# A nanobody against a Vulcanisaeta PaREP1 family protein

Target, a PaREP1 family protein from Vulcanisaeta: MSSEEIINKARELVIKLRTAEELVRSGKLDDGIKLFREATKEAKEAKLFDNYIAIIRRVRRLINETRARQARSAAKQETKAGEGKA

Starting nanobody, numbered sequentially along its chain: QVQLQESGGGLVQAGGSLRLSCTTSGRTFRIAALSWFRQAPGEEREFVGAISRFVDSTDYADSVKGRFTISRDNAKNTFYLQMNSLKTEDTAVYYCAAGRRALGRGAEYYPYWGQGTQVTVSS

Backbone model:
């Protein structure tokens, strides 16, 4: 793989990670997670993981926070519906 | 610099089908989404649909849902618009456009544009 090809792959990885972040923020969580996992796998295989550790950590944190928020909202709705049954 | 080239336009009978292609070249690593827009004479450009380059995520205008399908072949740097059950109101110049962001409906999401291909649907 040429130096130019490595540079272009690195540039694409940044775009993938940013796209995953945007998908999560826009409510497309499953698509965001899938792309995030692909991008981090590719970064490890290309030995570029450490180069992008800051953005990788930021996107992972966003995913975890979004999942937790969704789980809390779902639990709240189920509790409210159960209270109405008596 | 990203270059886009549409092909596959032409004349088709109402009820017929046509497949448009959009070939991308240049700095294609910048592309995160591809979209199709169309413009009939005297009208504003209208969003038709979009597809993510990276995941199986699509968006379609209500006027084309169920009739049009966007697909991609990343190995060929090519995106497609399959148009079925065509109507005379589908007559327009069709443009492919590419952007660096996740999907959006506005033209502002897409800094790169092709030259357009004419689709004419006769009754």
């Amino acid at each position: 793989m040429s130096s130019e090809e490595i540079i272009n792959k690195a540039r694409e990885l940044v775009i993938k990670l940013r796209t995953a972040e945007e998908l999560v923020r826009s409510g497309k969580l499953d698509d965001g997670i899938k792309l995030f996992r692909e991008a981090t796998k590719e970064a490890k295989e290309a030995k570029l993981f450490d180069n992008y550790i800051a953005i990788i950590r930021r996107v992972r944190r966003l995913i975890n926070e979004t999942r937790a928020r969704q789980a809390r909202s779902a639990a709240k709705q189920e509790t409210k519906a159960g209270e109405g049954k008596a | 610099q990203v270059q886009l080239q549409e092909s596959g336009g032409g004349l088709v009978q109402a009820g017929g089908s046509l497949r448009l292609s959009c070939t991308t070249s240049g700095r294609t690593f910048r592309i995160a989404a591809l979209s199709w827009f169309r413009q009939a004479p005297g009208e504003e450009r209208e969003f038709v649909g979009a597809i993510s380059r990276f995941v199986d995520s699509t968006d379609y205008a209500d006027s084309v849902k169920g009739r049009f399908t966007i697909s991609r072949d990343n190995a060929k740097n090519t995106f497609y618009l399959q148009m079925n059950s065509l109507k005379t109101e589908d007559t327009a110049v069709y443009y492919c456009a590419a952007g660096r962001r996740a999907l959006g409906r506005g033209a502002e999401y897409y800094p790169y544009w092709g030259q357009g291909t004419q689709v004419t649907v006769s009754s």

All structures and outcomes here are computed predictions, not measurements.

## CDR2 and the target's helices

The binder's V55, in CDR2, rests against target D31 and L35. Is predicted binding preserved with V to I at position 55?

Prediction: Yes, essentially preserved. Isoleucine keeps these contacts and also reaches target K34, so there seems to be room for an extra methyl group but little reward. The starting design remains the parent, the best design so far, on which each mutant is built.

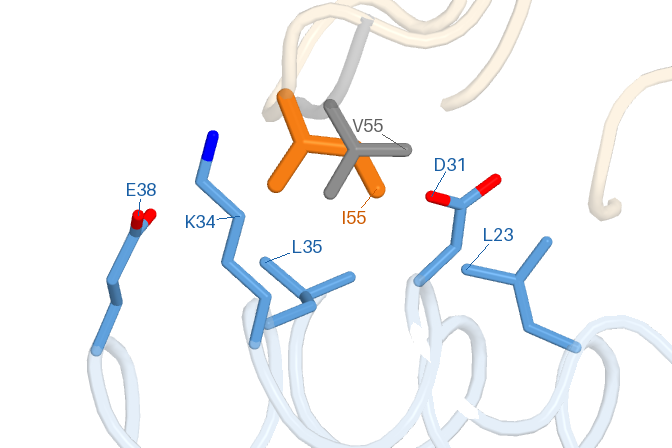
V to I at position 55, with the old side chain gray, the new one orange, and target L23, D31, K34, L35 and E38 blue. Here and below, any dashes link polar atoms that lie close in one sampled model; the description keeps to bonds found in a majority of the models.

The binder's R53, in CDR2, forms a salt bridge with target E12. What does R to Y at position 53 mean for target engagement?

Prediction: Probably weaker engagement. The mutant has no reliable modelled placement on the target. A likely cause is that neutral tyrosine cannot supply the charge that pairs with the glutamate.

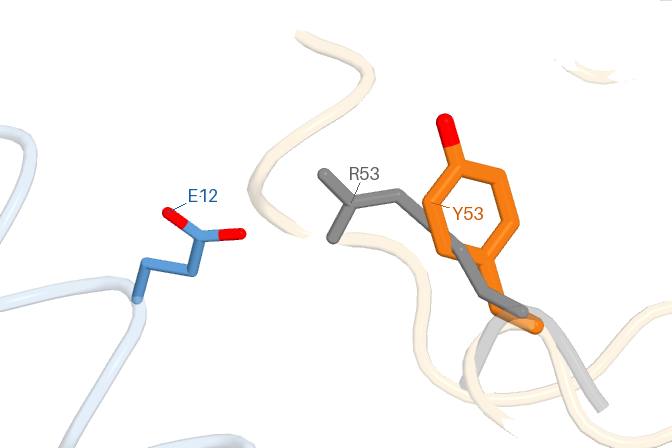
R to Y at position 53, with target E12.

The binder's F54, also in CDR2, lies against target E12, I15, K16, T19 and L35. Does F to H at position 54 improve predicted binding?

Prediction: No, it is a regression, and the mutant's position on the target is uncertain. Histidine is smaller and more polar, which probably suits the greasy surface around I15 and L35 poorly.

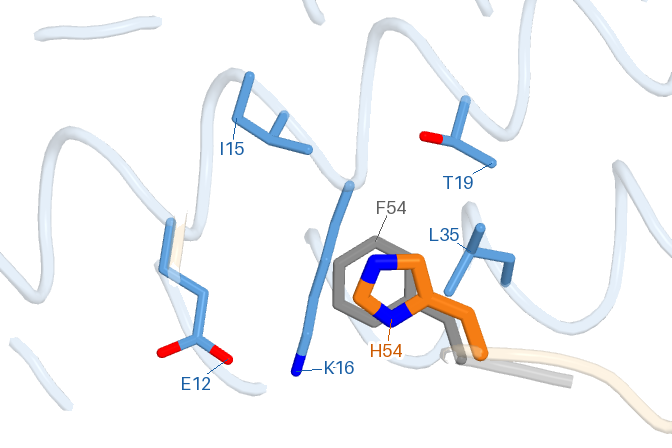
F to H at position 54, with target E12, I15, K16, T19 and L35.

## Around target E22, I15 and D31

The binder's G104, in CDR3, makes no consistent contact with the target. Claim: G to R at position 104 gives a better predicted binder than the parent. Agree or disagree?

Prediction: Agree, it is expected to bind better. The arginine only grazes target E22, but attraction between their opposite charges may explain the gain. This mutant becomes the parent.

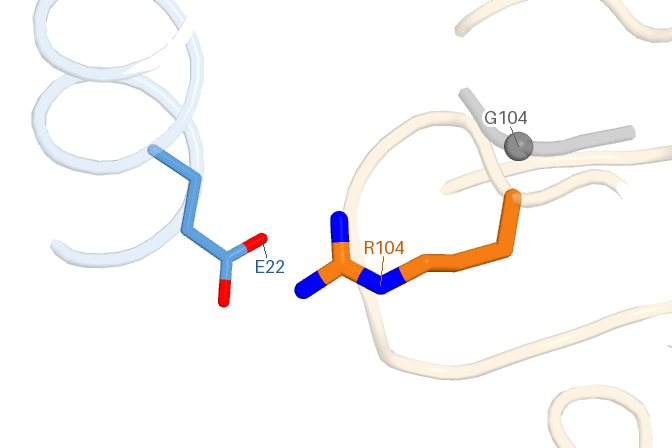
G to R at position 104, with target E22.

In CDR1, the binder's R30 just brushes target I15. Is predicted binding preserved with R to L at position 30?

Prediction: Preserved and improved. Leucine settles against I15, and a medium-sized hydrocarbon plausibly matches that nonpolar residue better than a long, charged chain does. The replacement is carried forward.

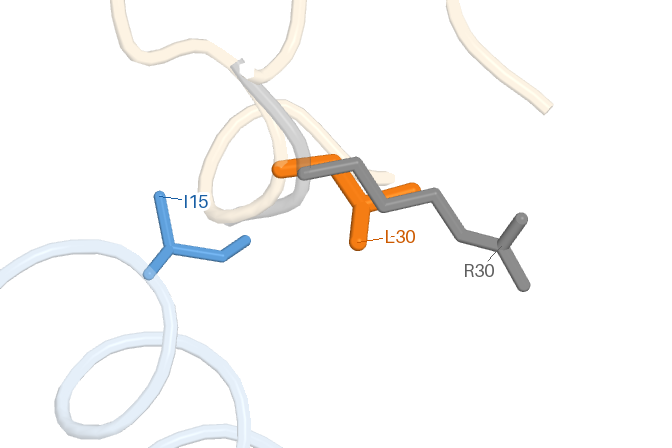
R to L at position 30, with target I15.

The binder's S57, in CDR2, hydrogen bonds to target K28 and D31. What follows for engagement from S to K at position 57?

Prediction: Probably much weaker engagement. No dependable bound arrangement emerges. Lysine is likely too long to reproduce serine's close hydrogen bonds, and it may also be repelled by K28.

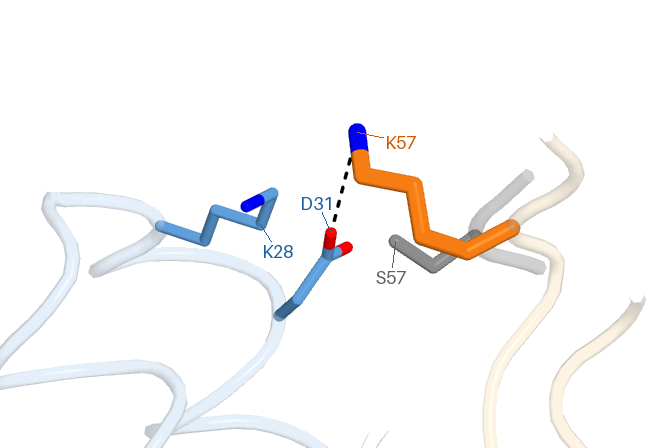
S to K at position 57, with target K28 and D31.

## CDR3 at target E22

The binder's A102 sits against target E22 and hydrogen bonds to it through the backbone. Is A to T at position 102 an improvement in predicted binding?

Prediction: No, a regression. Threonine keeps both interactions, while binder R101 now lies near the similarly charged target R18. The branched side chain may nudge the loop into a less favorable position.

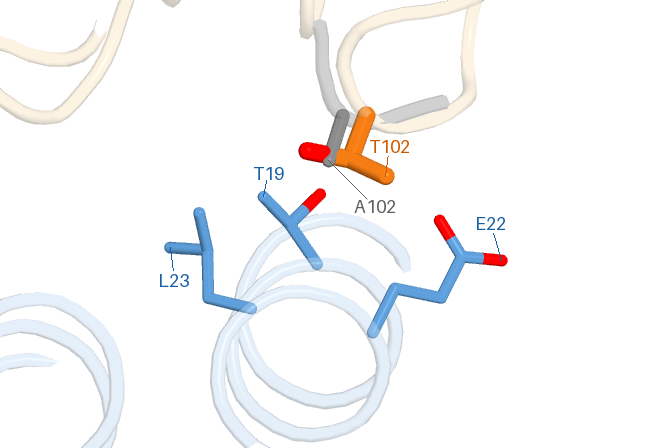
A to T at position 102, with target T19, E22 and L23.

The parent still has A102, with its backbone bond to target E22. Claim: A to K at position 102 makes a better predicted binder. Agree or disagree?

Prediction: Disagree; it is expected to bind far worse, and it cannot be placed on the target with confidence. Although lysine's charge complements E22, a position this close to the helix probably lacks room for it.

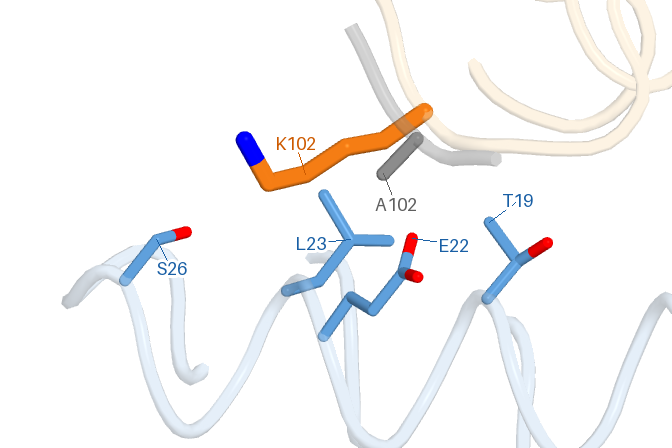
A to K at position 102, with target T19, E22, L23 and S26.

Next door, the binder's R101 makes a salt bridge with target E22. Does predicted binding hold up with R to G at position 101?

Prediction: No, it is reduced. Glycine only skims target T19 and E22, and binder S57 loses its hydrogen bond to target D31. The missing salt bridge is the likely cost, perhaps along with a floppier loop.

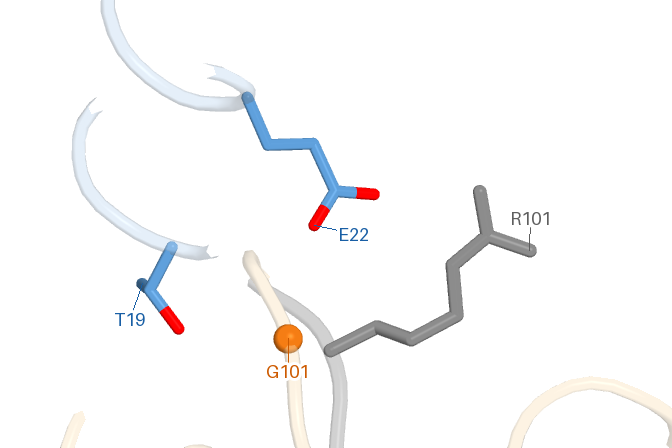
R to G at position 101, with target T19 and E22.

## Packing in CDR1 and CDR3

The binder's L30 leans on target I15. How does L to W at position 30 affect engagement?

Prediction: Engagement probably weakens. Tryptophan still meets I15, and binder L103 gains contact with target K28, but binder F29 comes away from target E12. The bulky ring may disturb its neighbor's fit.

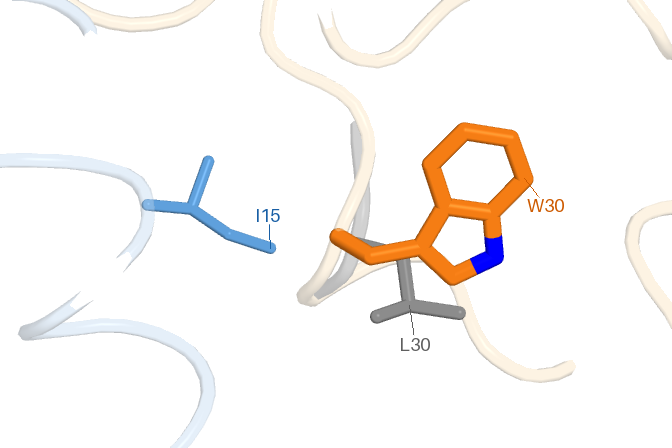
L to W at position 30, with target I15.

The binder's F29, in CDR1, lies along target N8, R11 and E12. Does F to N at position 29 improve predicted binding?

Prediction: No, it is a step back. Asparagine makes only glancing contact with target N8 and I15. A small polar group apparently cannot cover this stretch of helix as the phenyl ring does.

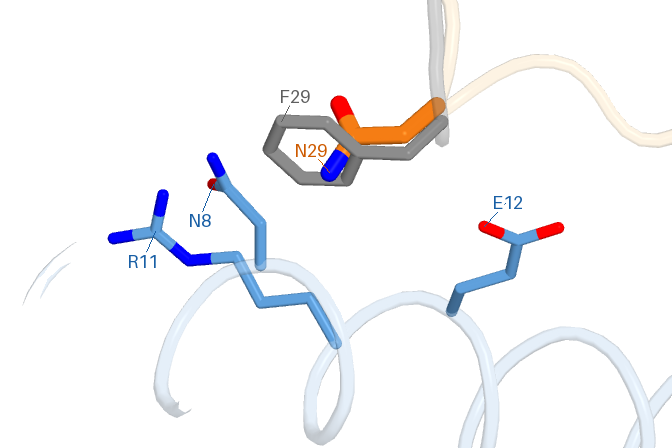
F to N at position 29, with target N8, R11 and E12.

Back in CDR3, the binder's A102 touches target E22 and bonds to it through the backbone. Claim: A to S at position 102 beats the parent in predicted binding. Agree or disagree?

Prediction: Disagree; modelled binding is worse. Serine retains the E22 interactions and binder V55 picks up target L23, but binder S57 loses its hydrogen bond to target D31. That loss, or a hydroxyl in a snug spot, may matter, though the contacts do not settle it.

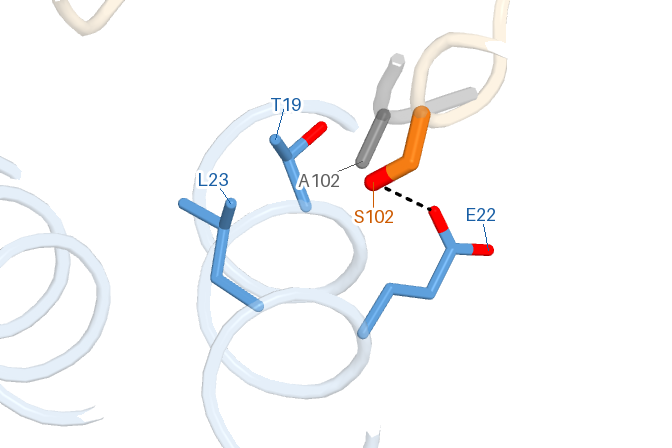
A to S at position 102, with target T19, E22 and L23.

The parent's F29 covers target N8, R11 and E12. Is predicted binding preserved with F to W at position 29?

Prediction: No, it is reduced. Tryptophan keeps N8 and R11 but not E12. Binder R27 moves away from the like charge of target R11, while binder S57 loses its bond to target D31. The larger ring seems to shift how the nanobody sits.

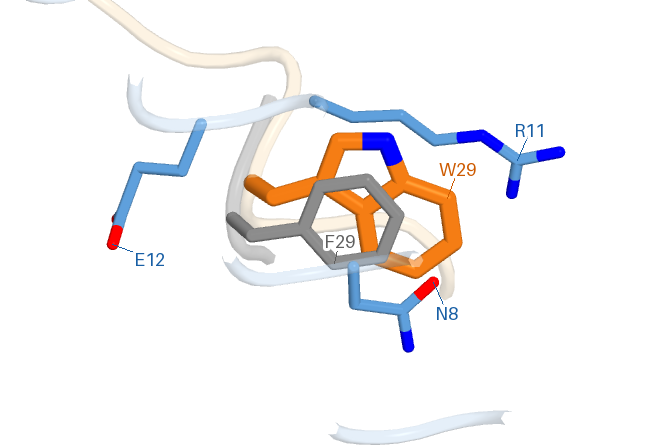
F to W at position 29, with target N8, R11 and E12.

## Nonpolar and charged positions across the loops

In the current parent, F54 of CDR2 contacts target I15, K16, T19 and L35. What is the consequence of F to V at position 54?

Prediction: Probably much weaker engagement, with no trustworthy model of the complex. Valine is nonpolar but short. Taken with the histidine mutant, this suggests that the patch needs both reach and hydrophobicity.

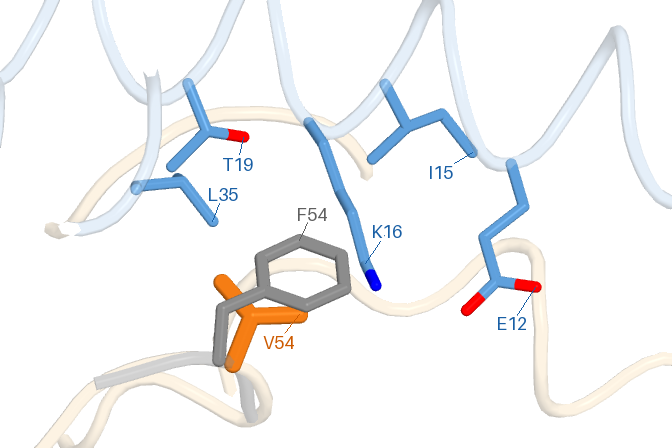
F to V at position 54, with target E12, I15, K16, T19 and L35.

The binder's R53 still pairs with target E12. Now that the parent carries L30 and R104, does R to Y at position 53 improve predicted binding?

Prediction: No, it is a large regression. Again the mutant has no convincing placement, suggesting that the gains elsewhere cannot substitute for this salt bridge.

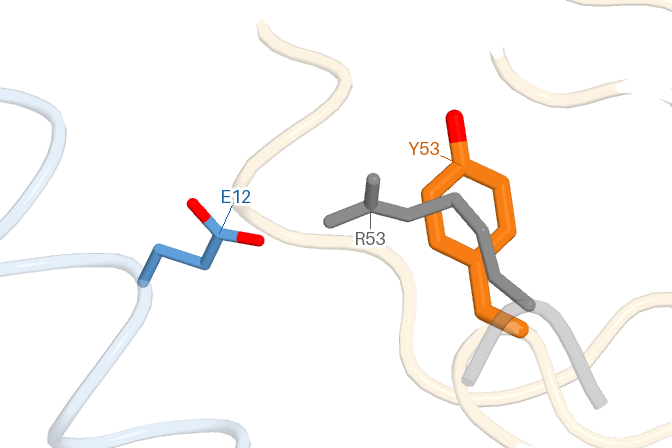
R to Y at position 53, with target E12.

In CDR3, the binder's R101 forms an ion pair with target E22. Claim: R to K at position 101 gives a better predicted binder. Agree or disagree?

Prediction: Disagree; it is expected to bind worse. Lysine keeps the salt bridge and lies against E22, so the contacts do not explain the drop. Arginine's flat, branched tip may offer better hydrogen bond geometry.

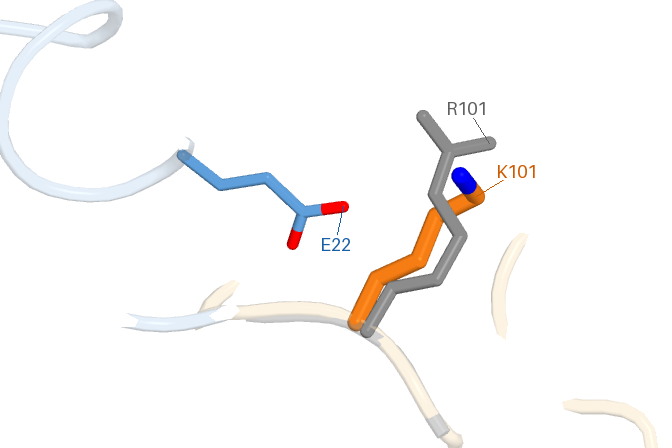
R to K at position 101, with target E22.

The binder's D56, in CDR2, lightly touches target D31, while its Y109, in CDR3, has no lasting target contact. Is predicted binding preserved with D to K at position 56 together with Y to D at position 109?

Prediction: Preserved and improved. K56 still only grazes D31, and D109 has no regular target partner. Binder S57 gains a backbone hydrogen bond to D31, and binder R100 comes near the like charge of target R11. Turning repulsion from D31 into attraction could explain the gain, but neither replacement is tested alone. Both are carried forward.

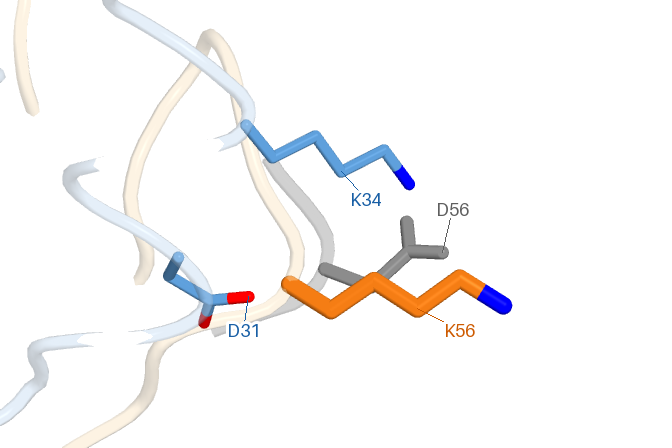
D to K at position 56, with target D31 and K34.

In this parent, L30 of CDR1 brushes target R11 and I15, and L103 of CDR3 rests on target K28. What do L to I at position 30 and L to G at position 103 together do to engagement?

Prediction: Engagement is probably much weaker, and the bound arrangement is uncertain. Glycine removes the side chain that meets K28, and isoleucine branches closer to the backbone than leucine. Either or both could be responsible.

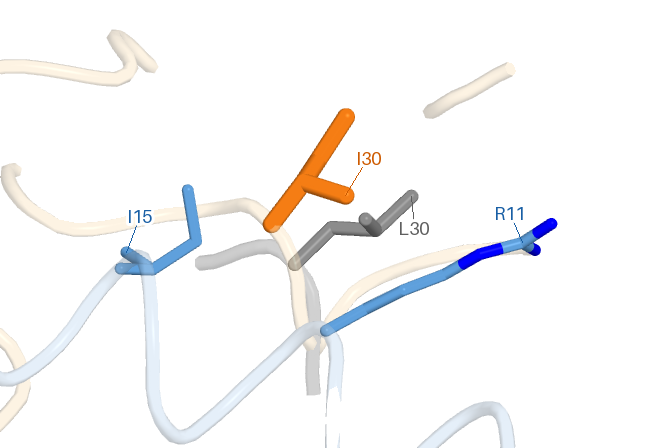
L to I at position 30, with target R11 and I15.

## The interface as a whole

The best design of the series combines R to L at position 30, D to K at position 56, G to R at position 104 and Y to D at position 109. It is predicted to bind far better than the start, with moderate confidence in the modelled interface.

Its sequence: QVQLQESGGGLVQAGGSLRLSCTTSGRTFLIAALSWFRQAPGEEREFVGAISRFVKSTDYADSVKGRFTISRDNAKNTFYLQMNSLKTEDTAVYYCAAGRRALRRGAEDYPYWGQGTQVTVSS

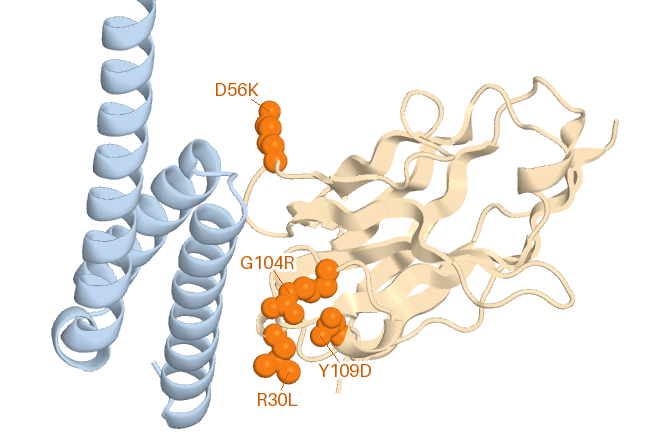
The whole final complex, with the target pale blue, the binder pale orange and the side chains that differ from the start as orange spheres.

What does this target want from a binder?

The predictions favor nonpolar side chains of matching size against its helices. Phenylalanine does best among the residues tried at binder position 54, over target I15, K16, T19 and L35, and at position 29, along target N8, R11 and E12. At position 30, near target I15, leucine is preferred to arginine or tryptophan.

They also favor arginines facing the target's glutamates. In the final model, binder R53 pairs with E12, and both R101 and R104 pair with E22. Binder K56 and D109 are supported only as a pair, and the separate value of L103 against target K28 is untested.

Small residues are favored at the close hydrogen bonds: binder S57 beside target K28 and D31, and binder A102 against target E22. Position 55 accepts valine or isoleucine. The predictions argue against lysine at 57 or 102, even serine or threonine at 102, tryptophan at 29 or 30, smaller or more polar substitutes for F29 and F54, and giving up arginine at 53 or 101.